Researcher: The surface this 85-residue minibinder covers on bacterial ribosome-binding factor A takes in two helices, a strand and nearby loops.

The target sequence is: MSARRAERVGEALREALAELLLREVKDPRVNSVTITSVRVTNDLGTAWVRFRCFGDNAAQERCLAGLRSAQRFLRGQLLRKLDLRRTPQLVFEIDHTLPEMERLSRALRDVTPED

The starting binder is: MKEKVREILEIAFEVLKLLGSGGSVSLAPIELNGKRYVVRLFLSKGRYEAVISTPDENNIYSPPRTAESTDEEELIEEALKILFN

Structure prediction before any mutation:
């Protein structure tokens, strides 16, 4: 019972986070964030959010810092959006597991603005 | 440049399909003809959506241009029209 609820909350969080990052968060460090998965613990206390952004390791770290700085804002919006009594704590992790993301990153270099 | 952006969109759709329903891929920033674009792709319940915007230097932008379709090829063509027209 609780595992099924945690799965549903995780699915809802992934979609809501993608929308919030698109529409509400203005930090340029998170402009290229792709949320790849969200796994919520069975007690609904923690949400493990895997993500990738485009660029080298320094770009991943800047993106991680941007996500962390946005956590209070994101949790407040998620509470309202998902009608939860409380929102899980968000823990952000870089996702290294999708080779298709690496292909996309290489292709994007040709159209990415110069730094 | 148009063919390169098509290739990028095709790869982004591969990623989007791996993520499944509720998934999204963000391709920001992309620079074309001196203009910057924020391109975001969504998949929800069998429907693809592209949301394309141009933020200005004050982080204020025109309303985003959008396209949606149940067909990947159709969405890619619509997104290309927005980016290159």
């Amino acid at each position: 019972m609780s595992a099924r609820r945690a799965e549903r909350v995780g699915e809802a969080l992934r979609e809501a986070l993608a929308e919030l990052l698109l529409r509400e968060v203005k930090d340029p460090r998170v402009n290229s964030v792709t949320i790849t998965s969200v796994r919520v613990t069975n007690d609904l206390g923690t949400a493990w959010v895997r993500f990738r952004c485009f660029g080298d390791n320094a770009a991943q770290e800047r993106c991680l810092a941007g996500l962390r700085s946005a956590q209070r804002f994101l949790r407040g919006q998620l509470l309202r959006k998902l009608d939860l009594r409380r929102t899980p704590q968000l823990v952000f992790e870089i996702d290294h597991t999708l080779p298709e993301m690496e292909r996309l990153s290489r292709a994007l270099r040709d159209v990415t603005p110069e730094d | 440049m148009k063919e390169k952006v098509r290739e990028i969109l095709e790869i982004a759709f591969e990623v989007l399909k791996l993520l499944g329903s509720g998934g999204s891929v963000s391709l920001a920033p992309i620079e074309l003809n001196g203009k910057r674009y924020v391109v975001r792709l969504f998949l929800s319940k069998g429907r693809y959506e592209a949301v394309i915007s141009t933020p200005d230097e004050n982080n204020i932008y025109s309303p985003p241009r959008t396209a949606e379709s149940t067909d990947e090829e159709e969405l890619i063509e619509e997104a290309l029209k927005i980016l290159f027209n």

How do they meet?

Modeller: The binder's first helix lies along the target helix running from E100 to V111. Its first strand meets target S32 and T34, and its sheet extends over target A18 and L22. Every structure and outcome here is a computed prediction, with no laboratory measurement behind it. Each variant is compared with the incumbent, the best design so far.

Researcher: Binder I8 rests against target A107, L108 and V111. Does I8F improve binding?

Modeller: No, it is predicted to bind worse. The variant cannot be placed with confidence, so its contacts are unknown. A rigid aromatic ring may fit poorly between the two helices.

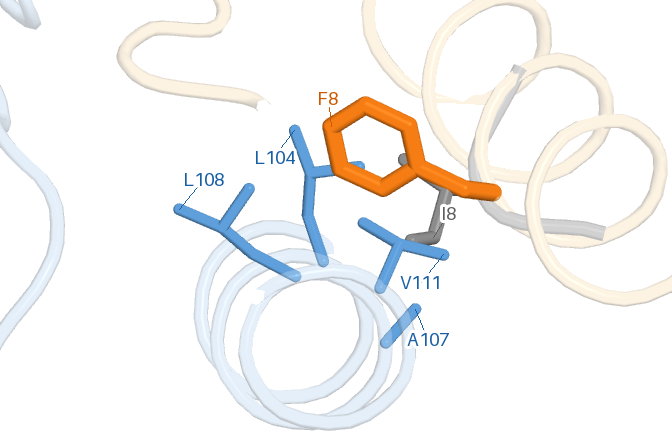
Binder edit I8F, with the old side chain in gray, the new one in orange, and target L104, A107, L108 and V111 in blue. Throughout, dashed lines are the polar contacts of just the one model drawn; the description keeps to bonds found in a majority of the models.

Researcher: Binder L19 touches target T36, and its backbone hydrogen-bonds to target R14. Does L19E tighten or loosen the complex?

Modeller: It loosens the modelled complex greatly. Again there is no reliable placement, but burying a charge where leucine sits plausibly costs more than the nearby arginine can repay.

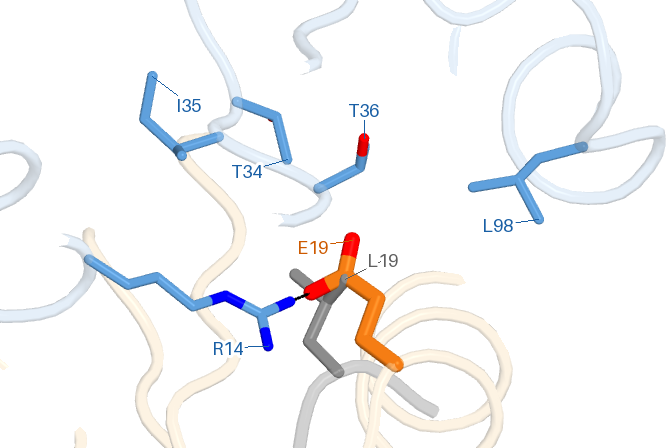
Binder edit L19E beside target R14, T36 and L98.

Researcher: Binder S24, on the first strand, only grazes target A18, T34 and I35. Does the binder attach better after S24Y?

Modeller: Yes, it is predicted to attach better, and this variant becomes the incumbent. Y24 lies against target A18, L21 and L22 and hydrogen-bonds to the backbone of target N31. Binder V25 gains contact with target T34, and binder F42 with target E15 and E19. The ring probably fills a hydrophobic hollow that serine leaves empty.

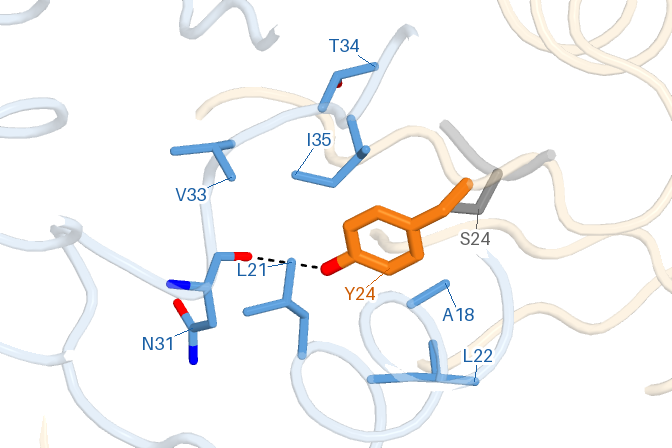
Binder edit S24Y among target A18, L21, L22 and N31.

Researcher: Binder A28, in a loop, brushes target F54. Would A28V make the complex more or less stable?

Modeller: Less stable, by prediction. V28 reaches target F54 and T112, but binder V25 loses target T34. The branched side chain may shift the preceding strand.

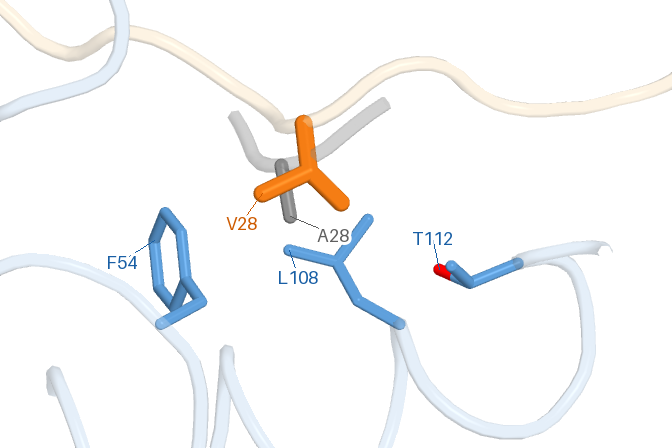
Binder edit A28V near target F54, L108 and T112.

Researcher: Binder S26 touches target S32 and hydrogen-bonds to the backbone of target N31, while its own backbone bonds to target T34. Does S26I improve binding?

Modeller: No, predicted binding falls sharply. I26 keeps only the S32 contact, and binder Y24 also loses its bond to target N31. Isoleucine lacks the hydroxyl and is probably too bulky where the chains run so close.

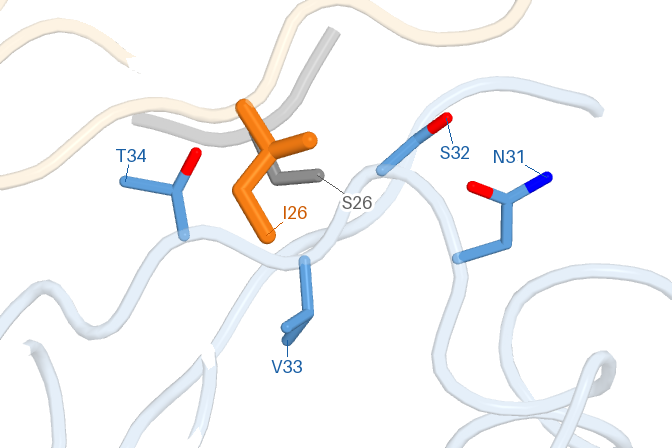
Binder edit S26I beside target N31, S32, V33 and T34.

Researcher: Binder V15, on the first helix, sits against target E100 and M101. Does V15Q tighten or loosen the complex?

Modeller: It loosens the modelled complex substantially. Q15 touches the same pair, but binder Y24 and S26 each lose a hydrogen bond. A polar amide may be unwelcome here, with the disturbance spreading to the strand.

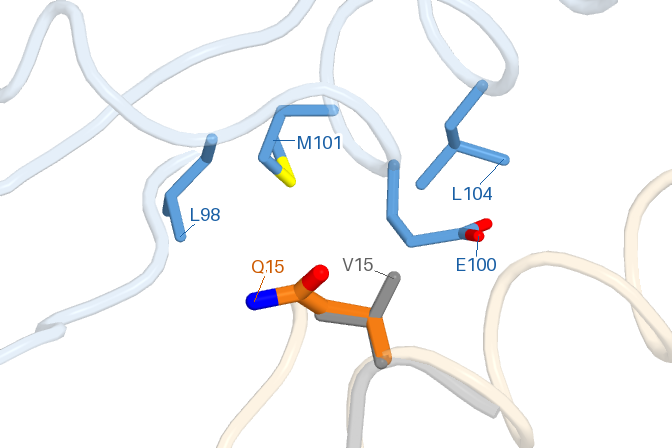
Binder edit V15Q near target E100, M101 and L104.

Researcher: Binder I30, on the second strand, contacts target V111. Does the binder attach better after I30L?

Modeller: No, it is expected to attach less well. L30 only skims target L108, V111 and P113. The two side chains are the same size, so the position of the branch seems to matter.

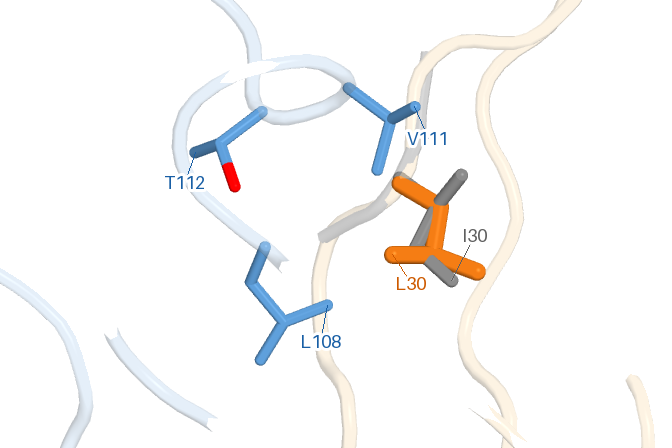
Binder edit I30L beside target L108, V111 and T112.

Researcher: Binder S53, on the fourth strand, has no lasting target contact. Would S53Y make the complex more or less stable?

Modeller: More stable in the prediction, so S53Y joins S24Y in the incumbent. Y53 hydrogen-bonds to target N31, and binder Y24 switches its bond from the backbone of target N31 to that of L21. Binder K4 loses its salt bridge to target D110. With several contacts moving, the gain cannot be pinned on the new Y53 bond.

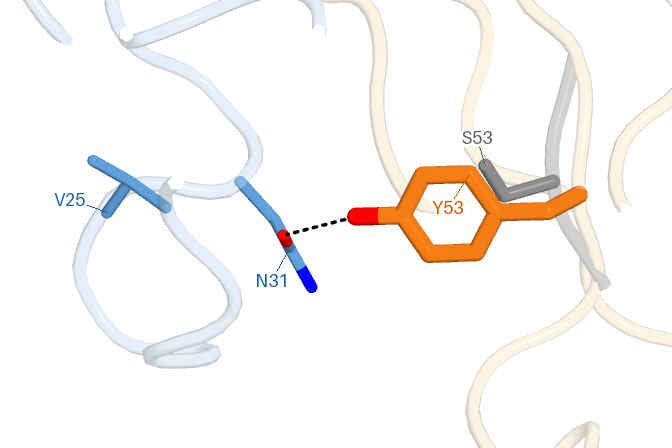
Binder edit S53Y near target V25 and N31.

Researcher: Binder L27, on the first strand, presses against target F54 and L104. Does L27A improve binding?

Modeller: Yes, predicted binding goes up, and L27A is carried forward too. A27 hardly reaches target L108, but binder S26 gains a backbone hydrogen bond to target T34 while losing one to V33. Binder A28 now meets target S32, and binder K4 meets target V111. Removing bulk may let the neighbours settle more comfortably.

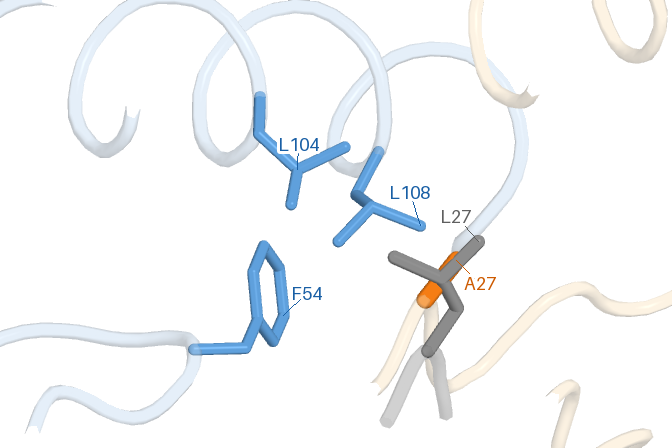
Binder edit L27A among target F54, L104 and L108.

Researcher: Binder V15 still touches target E100 and M101. Does V15I tighten or loosen the complex?

Modeller: Neither; the modelled complex is about as tight, and the incumbent keeps valine. I15 holds both contacts and adds target L104. Taken with V15Q, this suggests that staying hydrophobic matters more than one extra carbon.

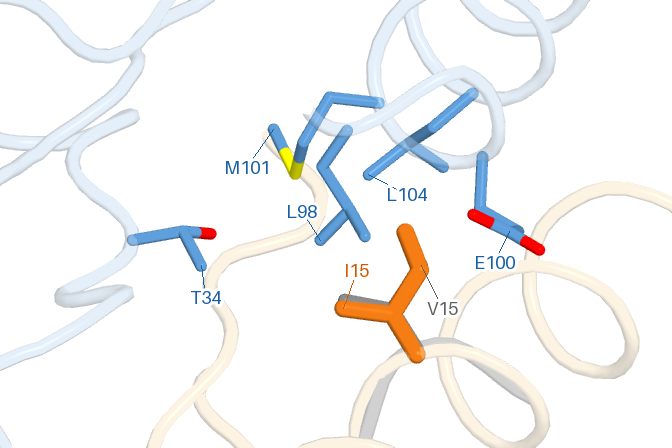
Binder edit V15I beside target E100, M101 and L104.

Researcher: Binder V5, on the first helix, makes no consistent contact with the target. Does the binder attach better after V5D?

Modeller: No, it is predicted to attach far less well. D5 makes no consistent contact either, but binder M1 loses target V111, and binder P29 loses its contact with target F54 and its bond to T112. The effect looks indirect: a charge may upset the binder's own packing.

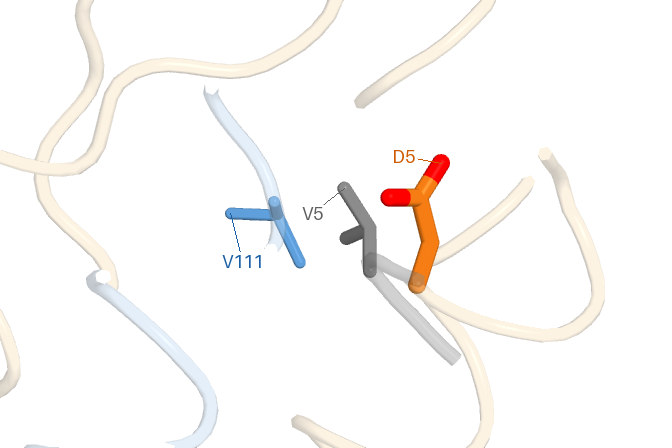
Binder edit V5D, shown with target V111.

Researcher: Binder E14, on the same helix, forms a salt bridge with target R103. Would E14A make the complex more or less stable?

Modeller: About equally stable, as computed, so E14 stays. The bridge disappears and nothing replaces it. It probably contributes little, as is common when water competes for both charges.

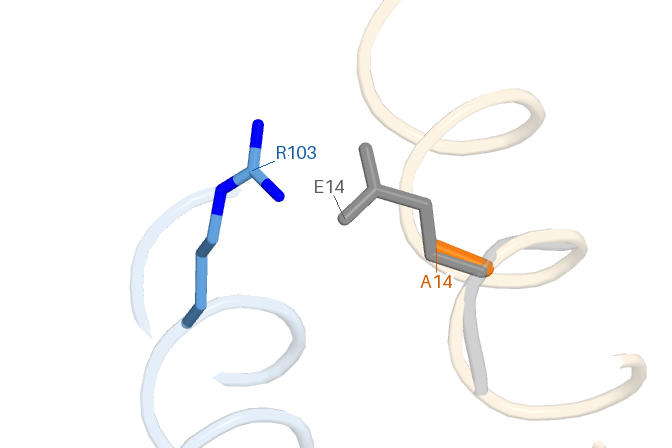
Binder edit E14A opposite target R103.

Researcher: Binder Y24 now lies against target A18, L21 and L22 and pairs backbone to backbone with target I35. Does Y24W improve binding?

Modeller: No, predicted binding is much worse. W24 touches target A18, L21, V33 and I35, but gives up L22 and the backbone pairing. The larger ring seems to overfill the hollow and displace the strand.

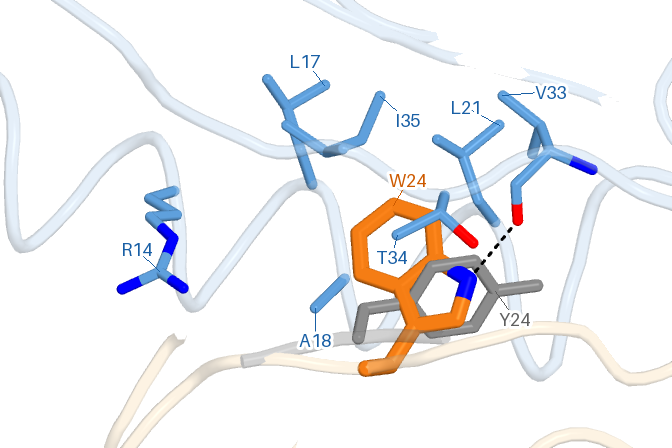
Binder edit Y24W among target A18, L21, V33 and I35.

Researcher: Binder I8 still sits against target A107, L108 and V111. Does I8K tighten or loosen the complex?

Modeller: It loosens the modelled complex severely. K8 retains only L108, and binder M1 and K4 both lose target V111. This nonpolar face probably resists a buried charge. With phenylalanine also losing, it appears to prefer a compact aliphatic partner.

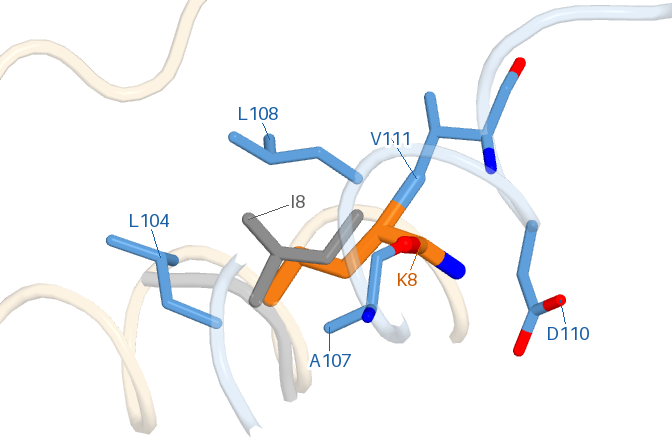
Binder edit I8K beside target A107, L108 and V111.

Researcher: Binder Y53 hydrogen-bonds to target N31. Does the binder attach better after Y53D?

Modeller: No, predicted attachment is about as before, and Y53 remains. D53 has no persistent target contact, so neither the ring nor its bond looks essential in this incumbent. The contacts do not explain why tyrosine beats serine yet only matches aspartate.

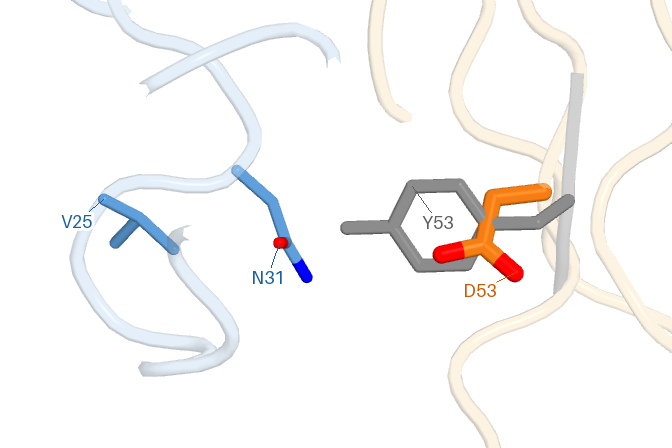
Binder edit Y53D near target V25 and N31.

Researcher: Binder S26 touches target S32 and bonds to target N31 and T34. With Y53 and A27 now in the binder, would S26I make the complex more or less stable?

Modeller: Far less stable, according to the prediction. I26 loses both bonds and leans on target T34 and L104, while binder Y24 leaves target A18 and meets R14. The added bulk apparently pushes the strand out of position.

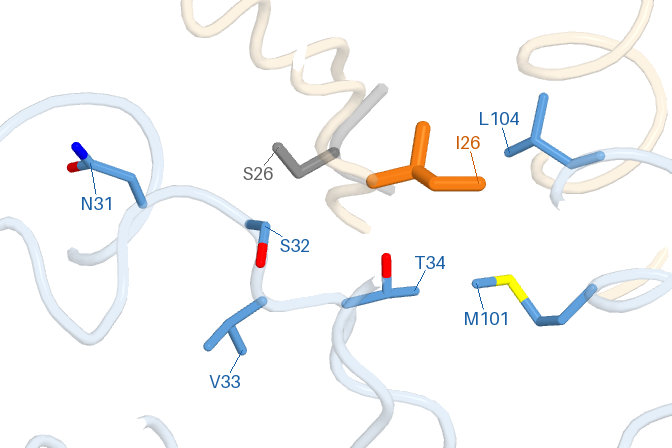
Binder edit S26I with target N31, S32, T34 and L104.

Researcher: Binder I30 still contacts target V111. Does I30T improve binding?

Modeller: No, computed binding drops steeply. T30 has no regular target contact, and binder V25, S26 and A28 lose contacts with target T34 or S32. Threonine branches like isoleucine but is smaller and polar. Together with I30L, this suggests that both shape and hydrophobic surface count.

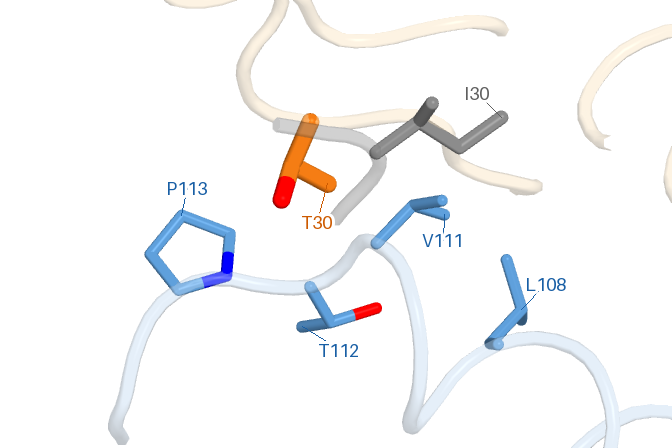
Binder edit I30T near target L108, V111 and P113.

Researcher: Binder M1, at the tip of the chain, touches target V111. Does M1Y tighten or loosen the complex?

Modeller: Neither; predicted tightness is essentially unchanged, and M1 stays. Y1 touches V111 too, although binder E31 loses its backbone bond to that target residue. A chain end probably has room for either side chain.

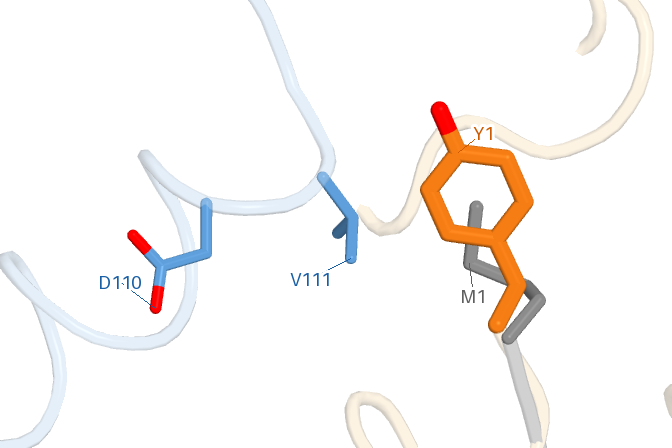
Binder edit M1Y beside target D110 and V111.

Researcher: Binder S26 has its contact with target S32 and its bonds to target N31 and T34. Does the binder attach better after S26H?

Modeller: No, it is expected to attach much less well. H26 preserves those interactions, but binder Y24 loses its backbone pairing with target I35, and binder V25 and A28 lose target T34 and S32 respectively. Hydrogen bonding alone seems insufficient, and excess size would account for both histidine and isoleucine.

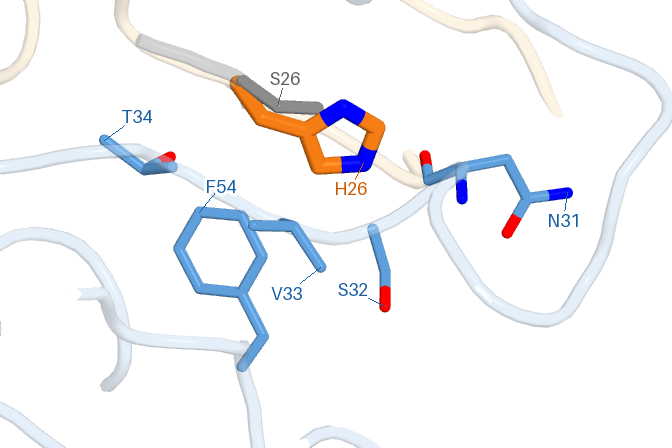
Binder edit S26H among target N31, S32, T34 and F54.

Researcher: Which design is best overall?

Modeller: The incumbent carrying S24Y, L27A and S53Y. It is predicted to bind far better than the starting design, and its interface is modelled with confidence.

Its sequence is: MKEKVREILEIAFEVLKLLGSGGYVSAAPIELNGKRYVVRLFLSKGRYEAVIYTPDENNIYSPPRTAESTDEEELIEEALKILFN

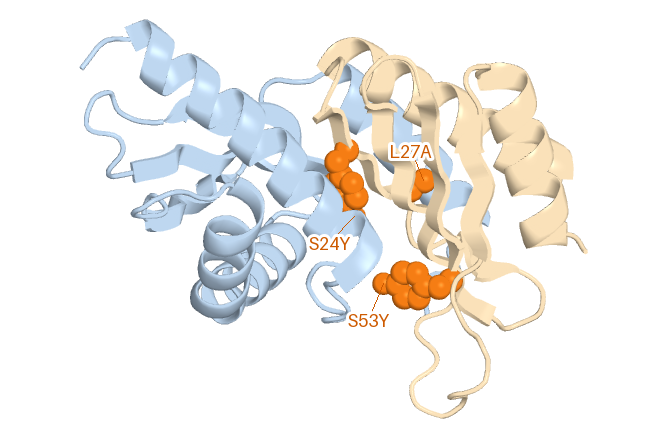
The whole final complex, with the target in pale blue, the binder in pale orange and the side chains that differ from the start as orange spheres.

Researcher: What does this target want from a binder?

Modeller: The predictions favor a binder strand lying close along target N31 to I35. On that strand they favor tyrosine at 24 to cover target A18, L21 and L22, followed by small residues: serine at 26 and alanine at 27 and in the loop at 28.

Against the target helix from E100 to V111, they favor branched aliphatic side chains, with isoleucine at binder positions 8 and 30 and valine or isoleucine at 15. Binder L19, beside target T36, is worth keeping, as is binder V5 despite its lack of direct contact. Binder positions 1, 14 and 53 look more tolerant, although tyrosine is preferred over serine at 53.

The predictions disfavor aspartate at binder position 5, lysine at 8, glutamate at 19, polar replacements at 15 and 30, tryptophan at 24 and extra bulk from 26 to 28. Extra contacts from one side chain do not ensure a predicted gain, especially when its neighbours lose theirs.